The surface this nanobody covers is a patch of helices and adjoining loops, mixing nonpolar and charged side chains, on a PBP domain-containing protein from Ectothiorhodospira. Every structure and binding outcome here comes from prediction, and none from measurement.

Target sequence: MEGNDRFFRELKAAGRACLLLATLFVAPSVNAAPPPVVIAHESLPDNAITLPMLRAIFSMRLQSLQGERLTVFVLDSRHPDHEAFSKEVLGVFPYQLQNAWNRVIFSGTGRGPVTVESSQEMLRRVSQTPGGVGYVTGPVDHPGVRVISMEAGR

Starting nanobody: EVQLVESGGGLVQPGGSLRLSCAASGFSLSSSYEIGWVRRAPGKGEELVAYLFIDFGLTDYADSVKGRFTISADISKNTAYLQMNSLRVEDTAVYYCAKLSDDADLDFSHWGQGTLVTVSS

Predicted structure:
């Protein structure tokens, strides 16, 4: 009788451990998606870019680089990859970018970014456009497209 | 405190020239990434006419002023400039010197009081 009580207490403890393990199983441990990367047409310089410079480019404050006109491609503001790029790379919310674009459009100084429908379209348009700049969330293996390096410590 | 003081505005005939100055205090231009000249014309919104990315010496201009306006800075005087040549009536506006926030804001956060430029016969 006493040996059975100890046995059942140990089984209850093992059962709690299994439940904790099962709880961990039910909450799947997934690797995070690859972080978004900045891509550019191969004609752009192969220099590292600072976070302030990226913000200036994607907010349309900086519309040329070393004499080359930039063409900025973005996904729709509600697209998950656009949200990830805005928050994880630029450190801003999508609405802050939209507000910056609206100011450029109102001023008549330039155009807003060019909206594309998908990462495949992004890669294609950037590869075909000298001065093209965009972003993708997946690995980049596309002719005519370069990944832009970010400066460390940003 | 961050302060920007514009000067050099005035009345000028079409085809004339002006040089605007922006004296900065409370920060160093050598430590700022971005400074711009923004104008507000009657009946129009704000227009970024000239932009300087100081650390890299990169400049950009609105299409309406490209080839006529030149932004520069003198770090030793902590002063930015806008050289305006071949002025037109449509360049009539209040001109502001503007600095981006040090934070992750995408907007110009510090402005001077502005200097009026009037281009008129």
């Amino acid at each position: 009788m006493e040996g059975n009580d100890r046995f059942f207490r140990e089984l209850k403890a093992a059962g709690r451990a299994c439940l904790l393990l099962a709880t961990l199983f039910v909450a799947p441990s997934v690797n995070a998606a690859p972080p978004p990367v900045v891509i550019a047409h191969e004609s752009l310089p192969d220099n590292a870019i600072t976070l302030p410079m990226l913000r200036a480019i994607f907010s349309m404050r900086l519309q040329s680089l070393q004499g080359e006109r930039l063409t900025v491609f973005v996904l729709d503001s509600r697209h998950p990859d656009h949200e990830a790029f805005s928050k994880e790379v630029l450190g801003v919310f999508p609405y802050q970018l939209q507000n910056a674009w609206n100011r450029v459009i109102f001023s008549g100084t330039g155009r807003g970014p060019v909206t594309v429908e998908s990462s495949q379209e992004m890669l294609r348009r950037v590869s075909q456009t000298p001065g093209g700049v965009g972003y993708v969330t997946g690995p980049v293996d596309h002719p005519g497209v370069r990944v832009i390096s970010m400066e460390a410590g940003r | 405190e961050v302060q920007l003081v514009e000067s050099g505005g005035g009345l000028v005939q079409p085809g004339g020239s002006l040089r605007l100055s922006c004296a900065a205090s409370g920060f160093s231009l050598s430590s700022s990434y971005e400074i711009g000249w923004v104008r507000r014309a009657p009946g129009k919104g704000e227009e970024l006419v000239a932009y300087l990315f100081i650390d890299f010496g990169l400049t950009d201009y609105a299409d309406s002023v490209k080839g006529r306006f030149t932004i520069s800075a003198d770090i030793s005087k902590n002063t930015a400039y806008l050289q305006m040549n071949s002025l037109r009536v449509e360049d009539t506006a209040v001109y502001y010197c503007a600095k981006l926030s040090d934070d992750a804001d995408l907007d110009f956060s510090h402005w001077g009081q502005g200097t009026l430029v009037t281009v008129s016969s």

Residues are numbered sequentially along each chain, not by an antibody scheme. Each mutant is made from, and compared with, the template: the best design so far, initially the starting nanobody.

What verdict describes the predicted effect of Leu58Thr with Leu106Pro on binding?

Decline. In the template, CDR2's Leu58 rests on target Met53. CDR3's Leu106 nestles among target Arg55, Ser59, Val92, Gln96 and Leu97, and its backbone hydrogen-bonds to target Arg61. The mutant cannot be placed reliably. Proline may distort that backbone and threonine offers less nonpolar surface, but their effects cannot be separated.

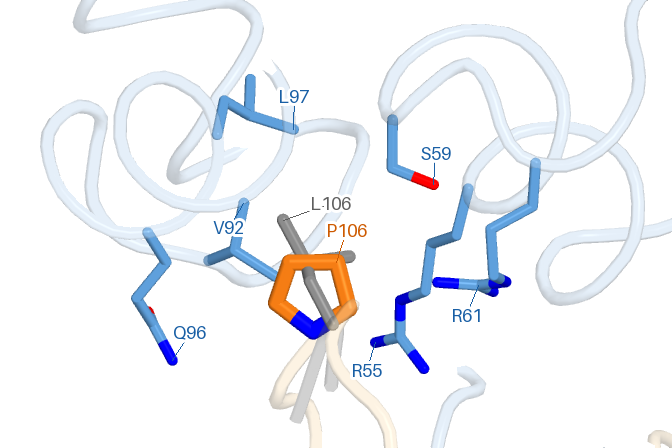
Leu106Pro, with the old side chain gray, the new one orange, and target Arg55, Ser59, Arg61, Val92, Gln96 and Leu97 blue. The close-ups each come from a single predicted structure, whose polar contacts are dashed; the text follows the consensus of the predictions, so the two can differ.

How does Leu106Gln rank against the template?

Below it in predicted binding, with no dependable pose. Glutamine is near leucine in size but ends in a polar amide, which probably suits the nonpolar surfaces of target Val92 and Leu97 poorly.

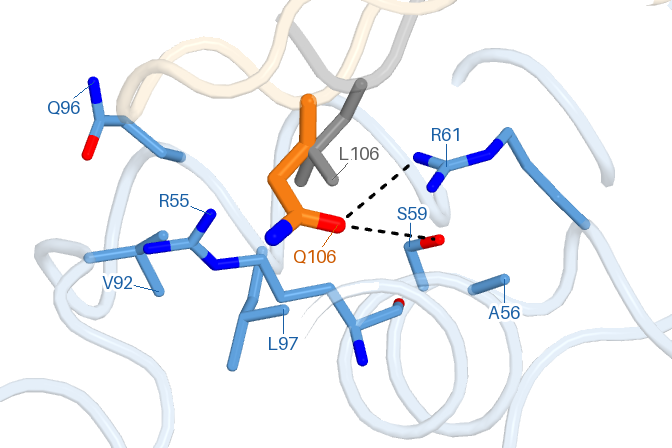
Leu106Gln among target Arg55, Ala56, Ser59, Arg61, Val92, Gln96 and Leu97.

Does Tyr33Gln with Phe53Asp reduce the binder's affinity?

Yes, predicted affinity decreases. Tyr33 in CDR1 has no stable target contact to lose, whereas Phe53 in CDR2 lies against target Pro52 and Met53. Putting a charge on that nonpolar patch is a plausible cost, though the pose is uncertain and neither mutation is tested alone.

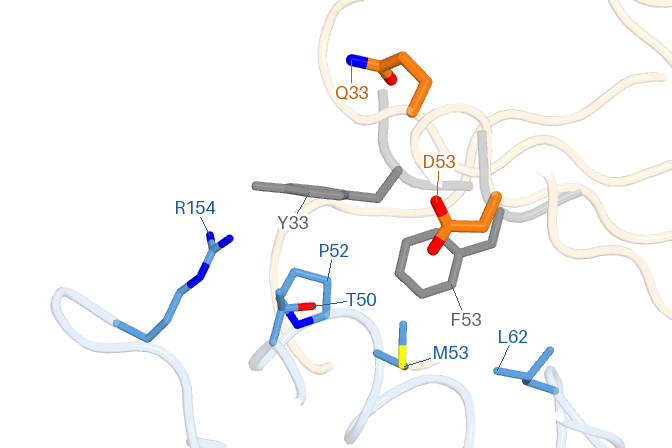
Tyr33Gln and Phe53Asp, laid onto the template's pose, near target Pro52, Met53 and Leu62.

Does binding rise after Tyr33Trp?

No, it is predicted to fall. The binder's tyrosine makes no lasting contact, and the tryptophan mutant has no trustworthy placement, so the contacts do not explain the loss.

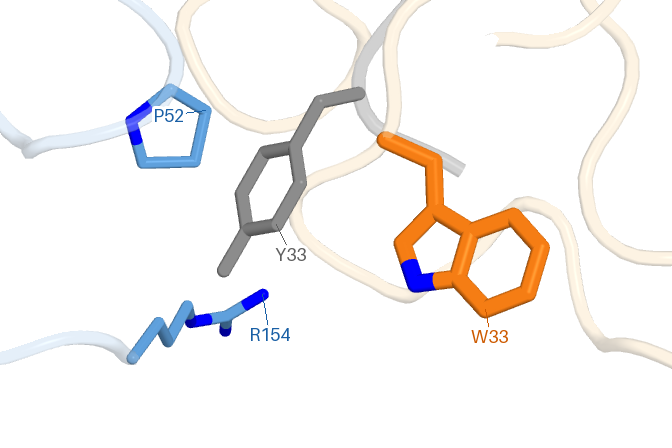
Tyr33Trp beside target Pro52 and Arg154.

Does Phe53Tyr with Leu106Tyr hurt binding?

Yes, it hurts modelled binding and leaves the pose unresolved. The binder gains a hydroxyl on the ring that meets target Pro52 and Met53, and a bulky phenol where leucine fits beside target Val92 and Leu97. Added polarity or crowding at either site could be responsible.

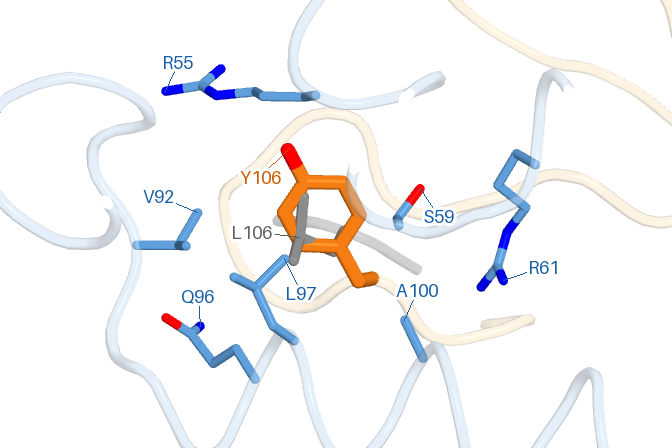
Leu106Tyr among target Arg55, Ser59, Arg61, Val92, Gln96, Leu97 and Ala100.

Does Ala104Arg compromise binding?

It doesn't; it strengthens predicted binding, and Arg104 joins the template. Like the alanine, this CDR3 arginine only grazes target Arg55, Gly91, Val92 and Gln96. The gains appear elsewhere: binder Leu58 meets target Leu65, binder Asp103 forms a backbone hydrogen bond with target Arg55, and binder Asp107 reaches target Ala100. The benefit may therefore be indirect, through the way the loop sits.

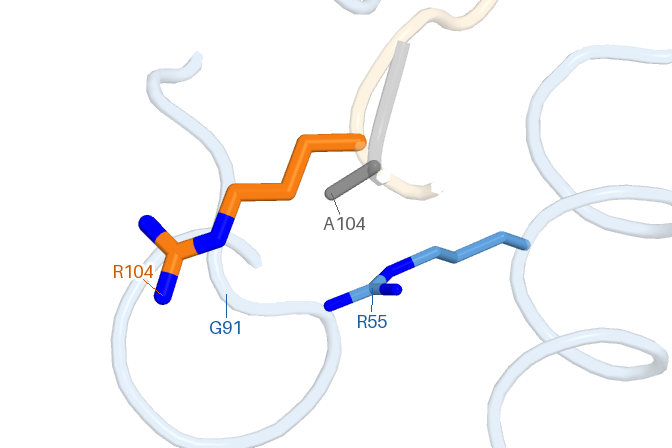
Ala104Arg beside target Arg55 and Gly91.

What is the computed consequence of Asp103Gln with Arg104Ala?

Decline. Binder Gln103 keeps the backbone hydrogen bond with target Arg55, and position 104 still only brushes the surface, so the contacts reveal little. Undoing the helpful arginine would fit the result, but removing the binder's negative charge near target Arg55 may also matter.

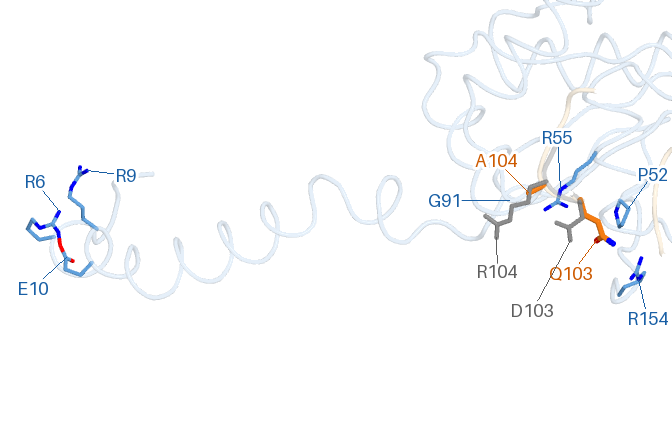
Asp103Gln and Arg104Ala, with target residues including Pro52, Arg55 and Gly91.

Where does Glu34Tyr with Leu58Val stand against the template?

Far below it in predicted binding, without a reliable pose. Glu34 in CDR1 forms a salt bridge with target Arg61, which neutral tyrosine cannot reproduce. Valine is shorter than the binder's leucine and may fall short of target Leu65. Either loss could contribute.

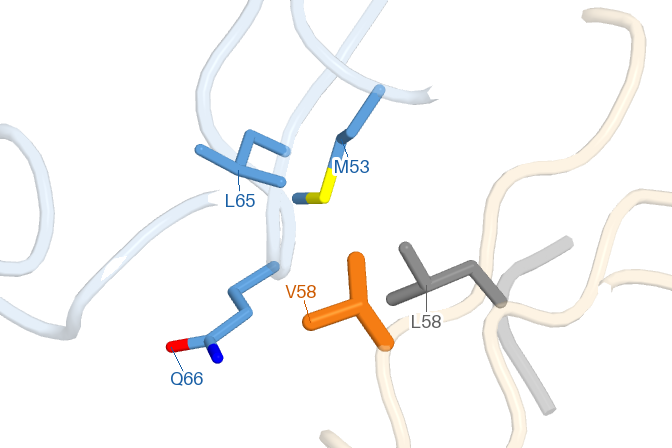
Leu58Val near target Met53, Leu65 and Gln66.

Does Phe53Asp with Arg104Ser lower affinity for the target?

Yes, computed affinity drops sharply, and no clear pose emerges. The binder gives up both the ring covering target Pro52 and Met53 and the arginine that helps on its own. Aspartate at 53 again accompanies a loss, though again with a second mutation.

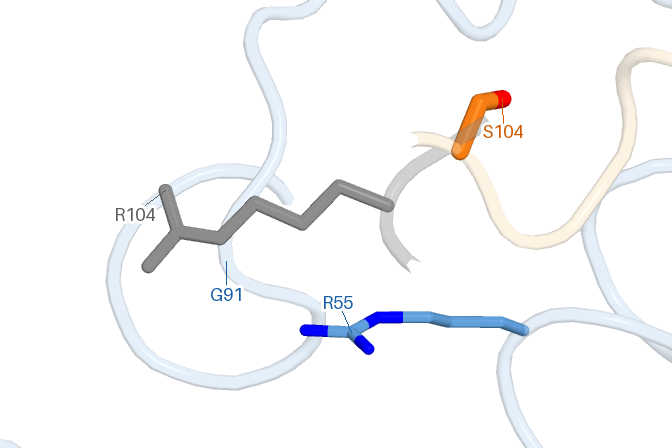
Arg104Ser, laid onto the template's pose, near target Arg55 and Gly91.

Does binding go up after Tyr33Lys with Leu58Ile?

Yes, predicted binding rises, and both mutations are carried forward. Binder Lys33 leans on target Pro52, where tyrosine has no steady hold, perhaps using the flexible hydrocarbon part of its side chain. Binder Ile58 touches target Met53 as well as Leu65, while the template's leucine holds only Leu65. Both positions gain contact, so this mutant cannot apportion the credit.

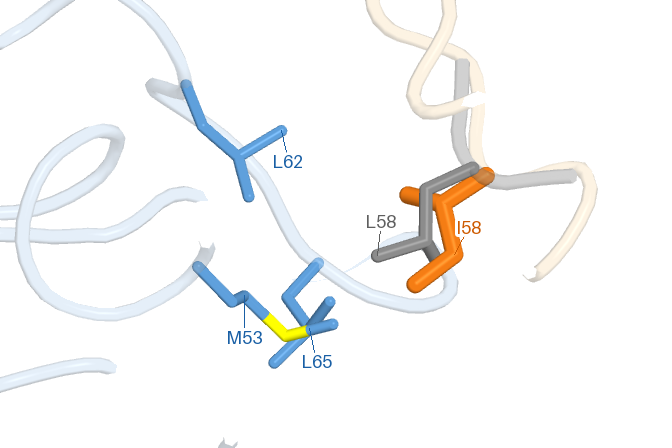
Leu58Ile beside target Met53, Leu62 and Leu65.

Does Asp55Arg with Phe56Asp harm binding?

No, it is predicted to help, and the pair enters the template. In CDR2, Asp55 has no regular partner, but the longer, positive arginine forms a salt bridge with target Glu151. Binder Phe56 gives up its contact with target Thr50 and Met53, and the aspartate makes no steady replacement. Binder Tyr51 also picks up target Ala56. These gains plausibly outweigh the lost ring, though neither mutation is isolated.

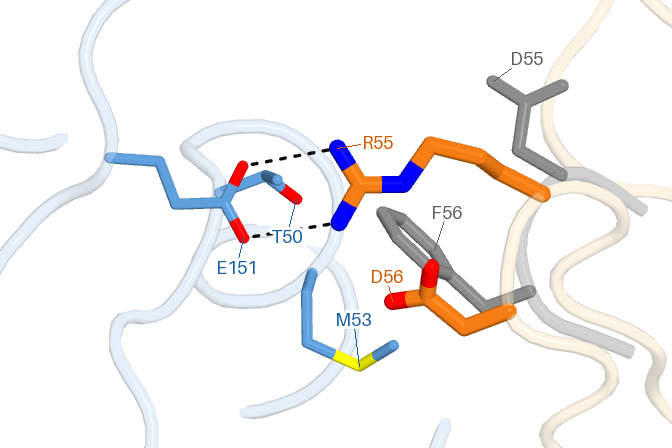
Asp55Arg and Phe56Asp near target Thr50, Met53 and Glu151.

Is binding compromised by Leu100Phe with Asp107Ser?

Yes, predicted binding is severely compromised, and the pose is in doubt. In the template's CDR3, Leu100 lies against target Arg61, and Asp107 both rests on target Arg103 and forms a salt bridge with it. Serine cannot supply that charge, and phenylalanine may crowd target Arg61.

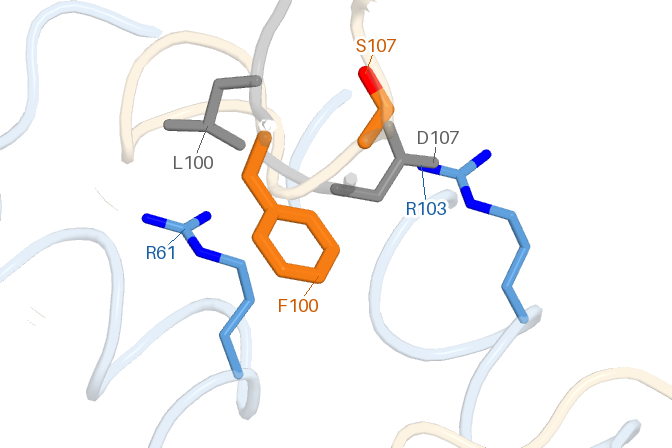
Leu100Phe and Asp107Ser, laid onto the template's pose, with target Arg61 and Arg103.

Which word sums up the predicted effect of Ile58Leu?

Decline, and a large one. In the current template, Ile58 spans target Met53, Leu62 and Leu65, whereas leucine misses Leu62. New contacts, from binder Phe53 to target Ala56 and Leu62 and from binder Asp56 to target Met53, do not compensate. This single mutation isolates the value of isoleucine in this template. Since the two side chains are isomers, the position of the branch probably decides the fit.

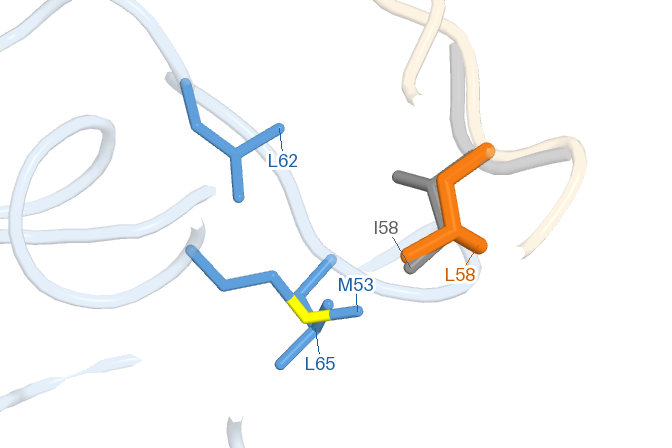
Ile58Leu beside target Met53, Leu62 and Leu65.

How should Phe53Ala with Arg104Ser be ranked against the template?

Far below it in modelled binding, and the nanobody sits differently. Binder position 53 leaves target Pro52 and Met53 for Tyr95. Position 104, whose arginine lies near the like charge of target Arg55, now skims target Arg103. Any relief from repulsion is evidently insufficient, and losing the ring may remove an anchor for the pose.

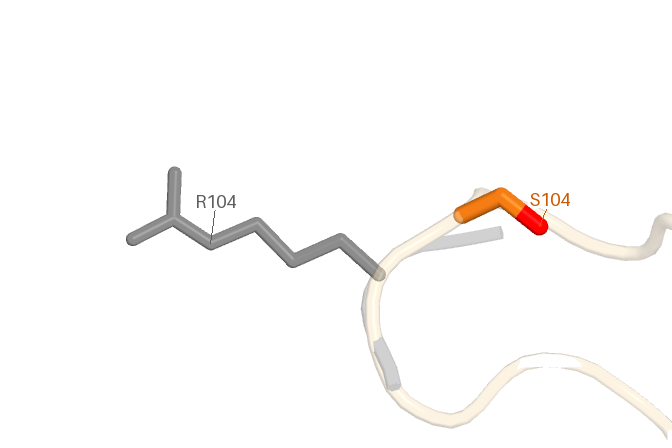
Arg104Ser, with the template laid onto the mutant's pose and no target residue near enough to draw.

Does Tyr51Pro with Leu106Phe reduce affinity?

Yes, expected affinity decreases greatly. Binder Tyr51 in CDR2 covers target Ala56, Arg61 and Leu62, while proline scarcely reaches Arg61. Binder Phe106 retains leucine's contacts, which points toward the proline without proving it responsible. The binder also loses Arg55's salt bridge to target Glu151, Ile58's contact with target Leu62 and Asp107's packing against target Arg103, although its Phe53 gains target Ala56 and Leu62.

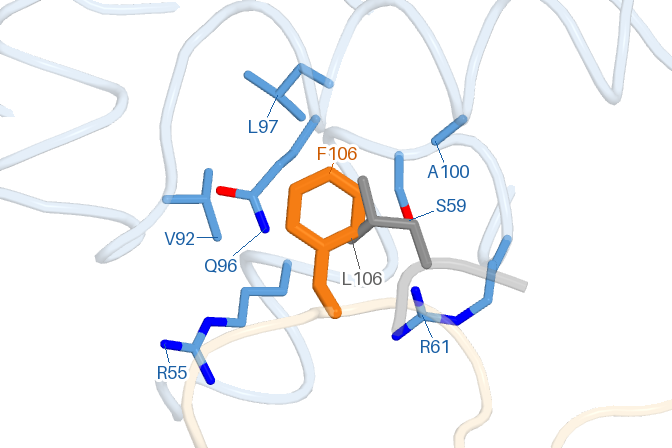
Leu106Phe among target Arg55, Ser59, Arg61, Val92, Gln96, Leu97 and Ala100.

Does binding rise with Tyr51Asn and Leu100Pro?

No, predicted binding falls steeply. Both original binder residues press against target Arg61, and both replacements hardly touch it. The bridge to target Glu151 disappears, as does the packing of binder Ile58 and Asp60 against target Leu62 and Ser64, respectively. Extra contacts from binder Phe53 and Asp56 do not rescue it. Packing around target Arg61 may support the wider interface.

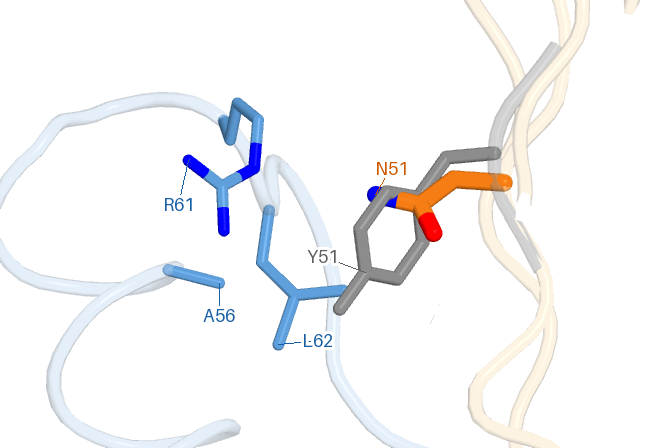
Tyr51Asn near target Ala56, Arg61 and Leu62.

Which design comes out best overall?

The template carrying Tyr33Lys, Asp55Arg, Phe56Asp, Leu58Ile and Ala104Arg. It ranks far above the starting nanobody in predicted binding, and its interface is modelled with confidence.

Final sequence: EVQLVESGGGLVQPGGSLRLSCAASGFSLSSSKEIGWVRRAPGKGEELVAYLFIRDGITDYADSVKGRFTISADISKNTAYLQMNSLRVEDTAVYYCAKLSDDRDLDFSHWGQGTLVTVSS

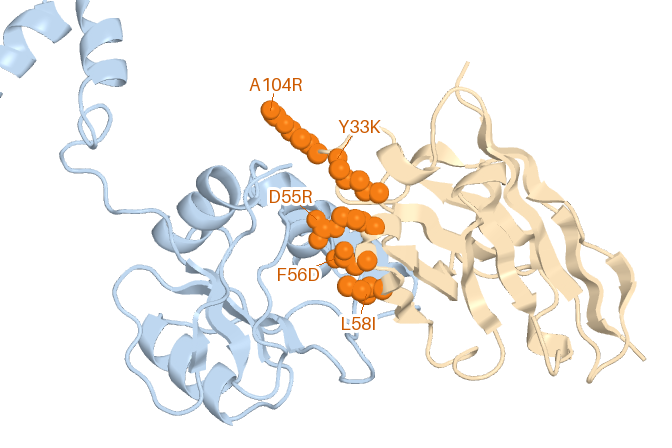
The whole final complex, with the target pale blue, the binder pale orange and the side chains that differ from the start as orange spheres.

What does this target want from a binder?

The predictions favor closely fitted nonpolar side chains: binder Leu106 beside target Val92 and Leu97, Phe53 over target Pro52 and Met53, and isoleucine rather than leucine at 58, across target Met53, Leu62 and Leu65. They also favor surrounding target Arg61 with binder Tyr51, Leu100 and Phe108, while Glu34 supplies the opposite charge.

Around this core, the favored design pairs binder Asp107 with target Arg103 and binder Arg55 with target Glu151, and its Asp60 hydrogen-bonds to the backbone of target Gln63 and Ser64. Arginine at binder position 104 is predicted to help despite little direct contact, while Lys33, Arg55 and Asp56 are supported only through paired mutations.

The clearest things to avoid in the binder, each disfavored alone, are glutamine at 106, tryptophan at 33 and leucine at 58. With less certainty about the individual cause, the predictions also disfavor removing the rings at 51 and 53, neutralizing the acids at 34 and 107, and placing proline at 51, 100 or 106.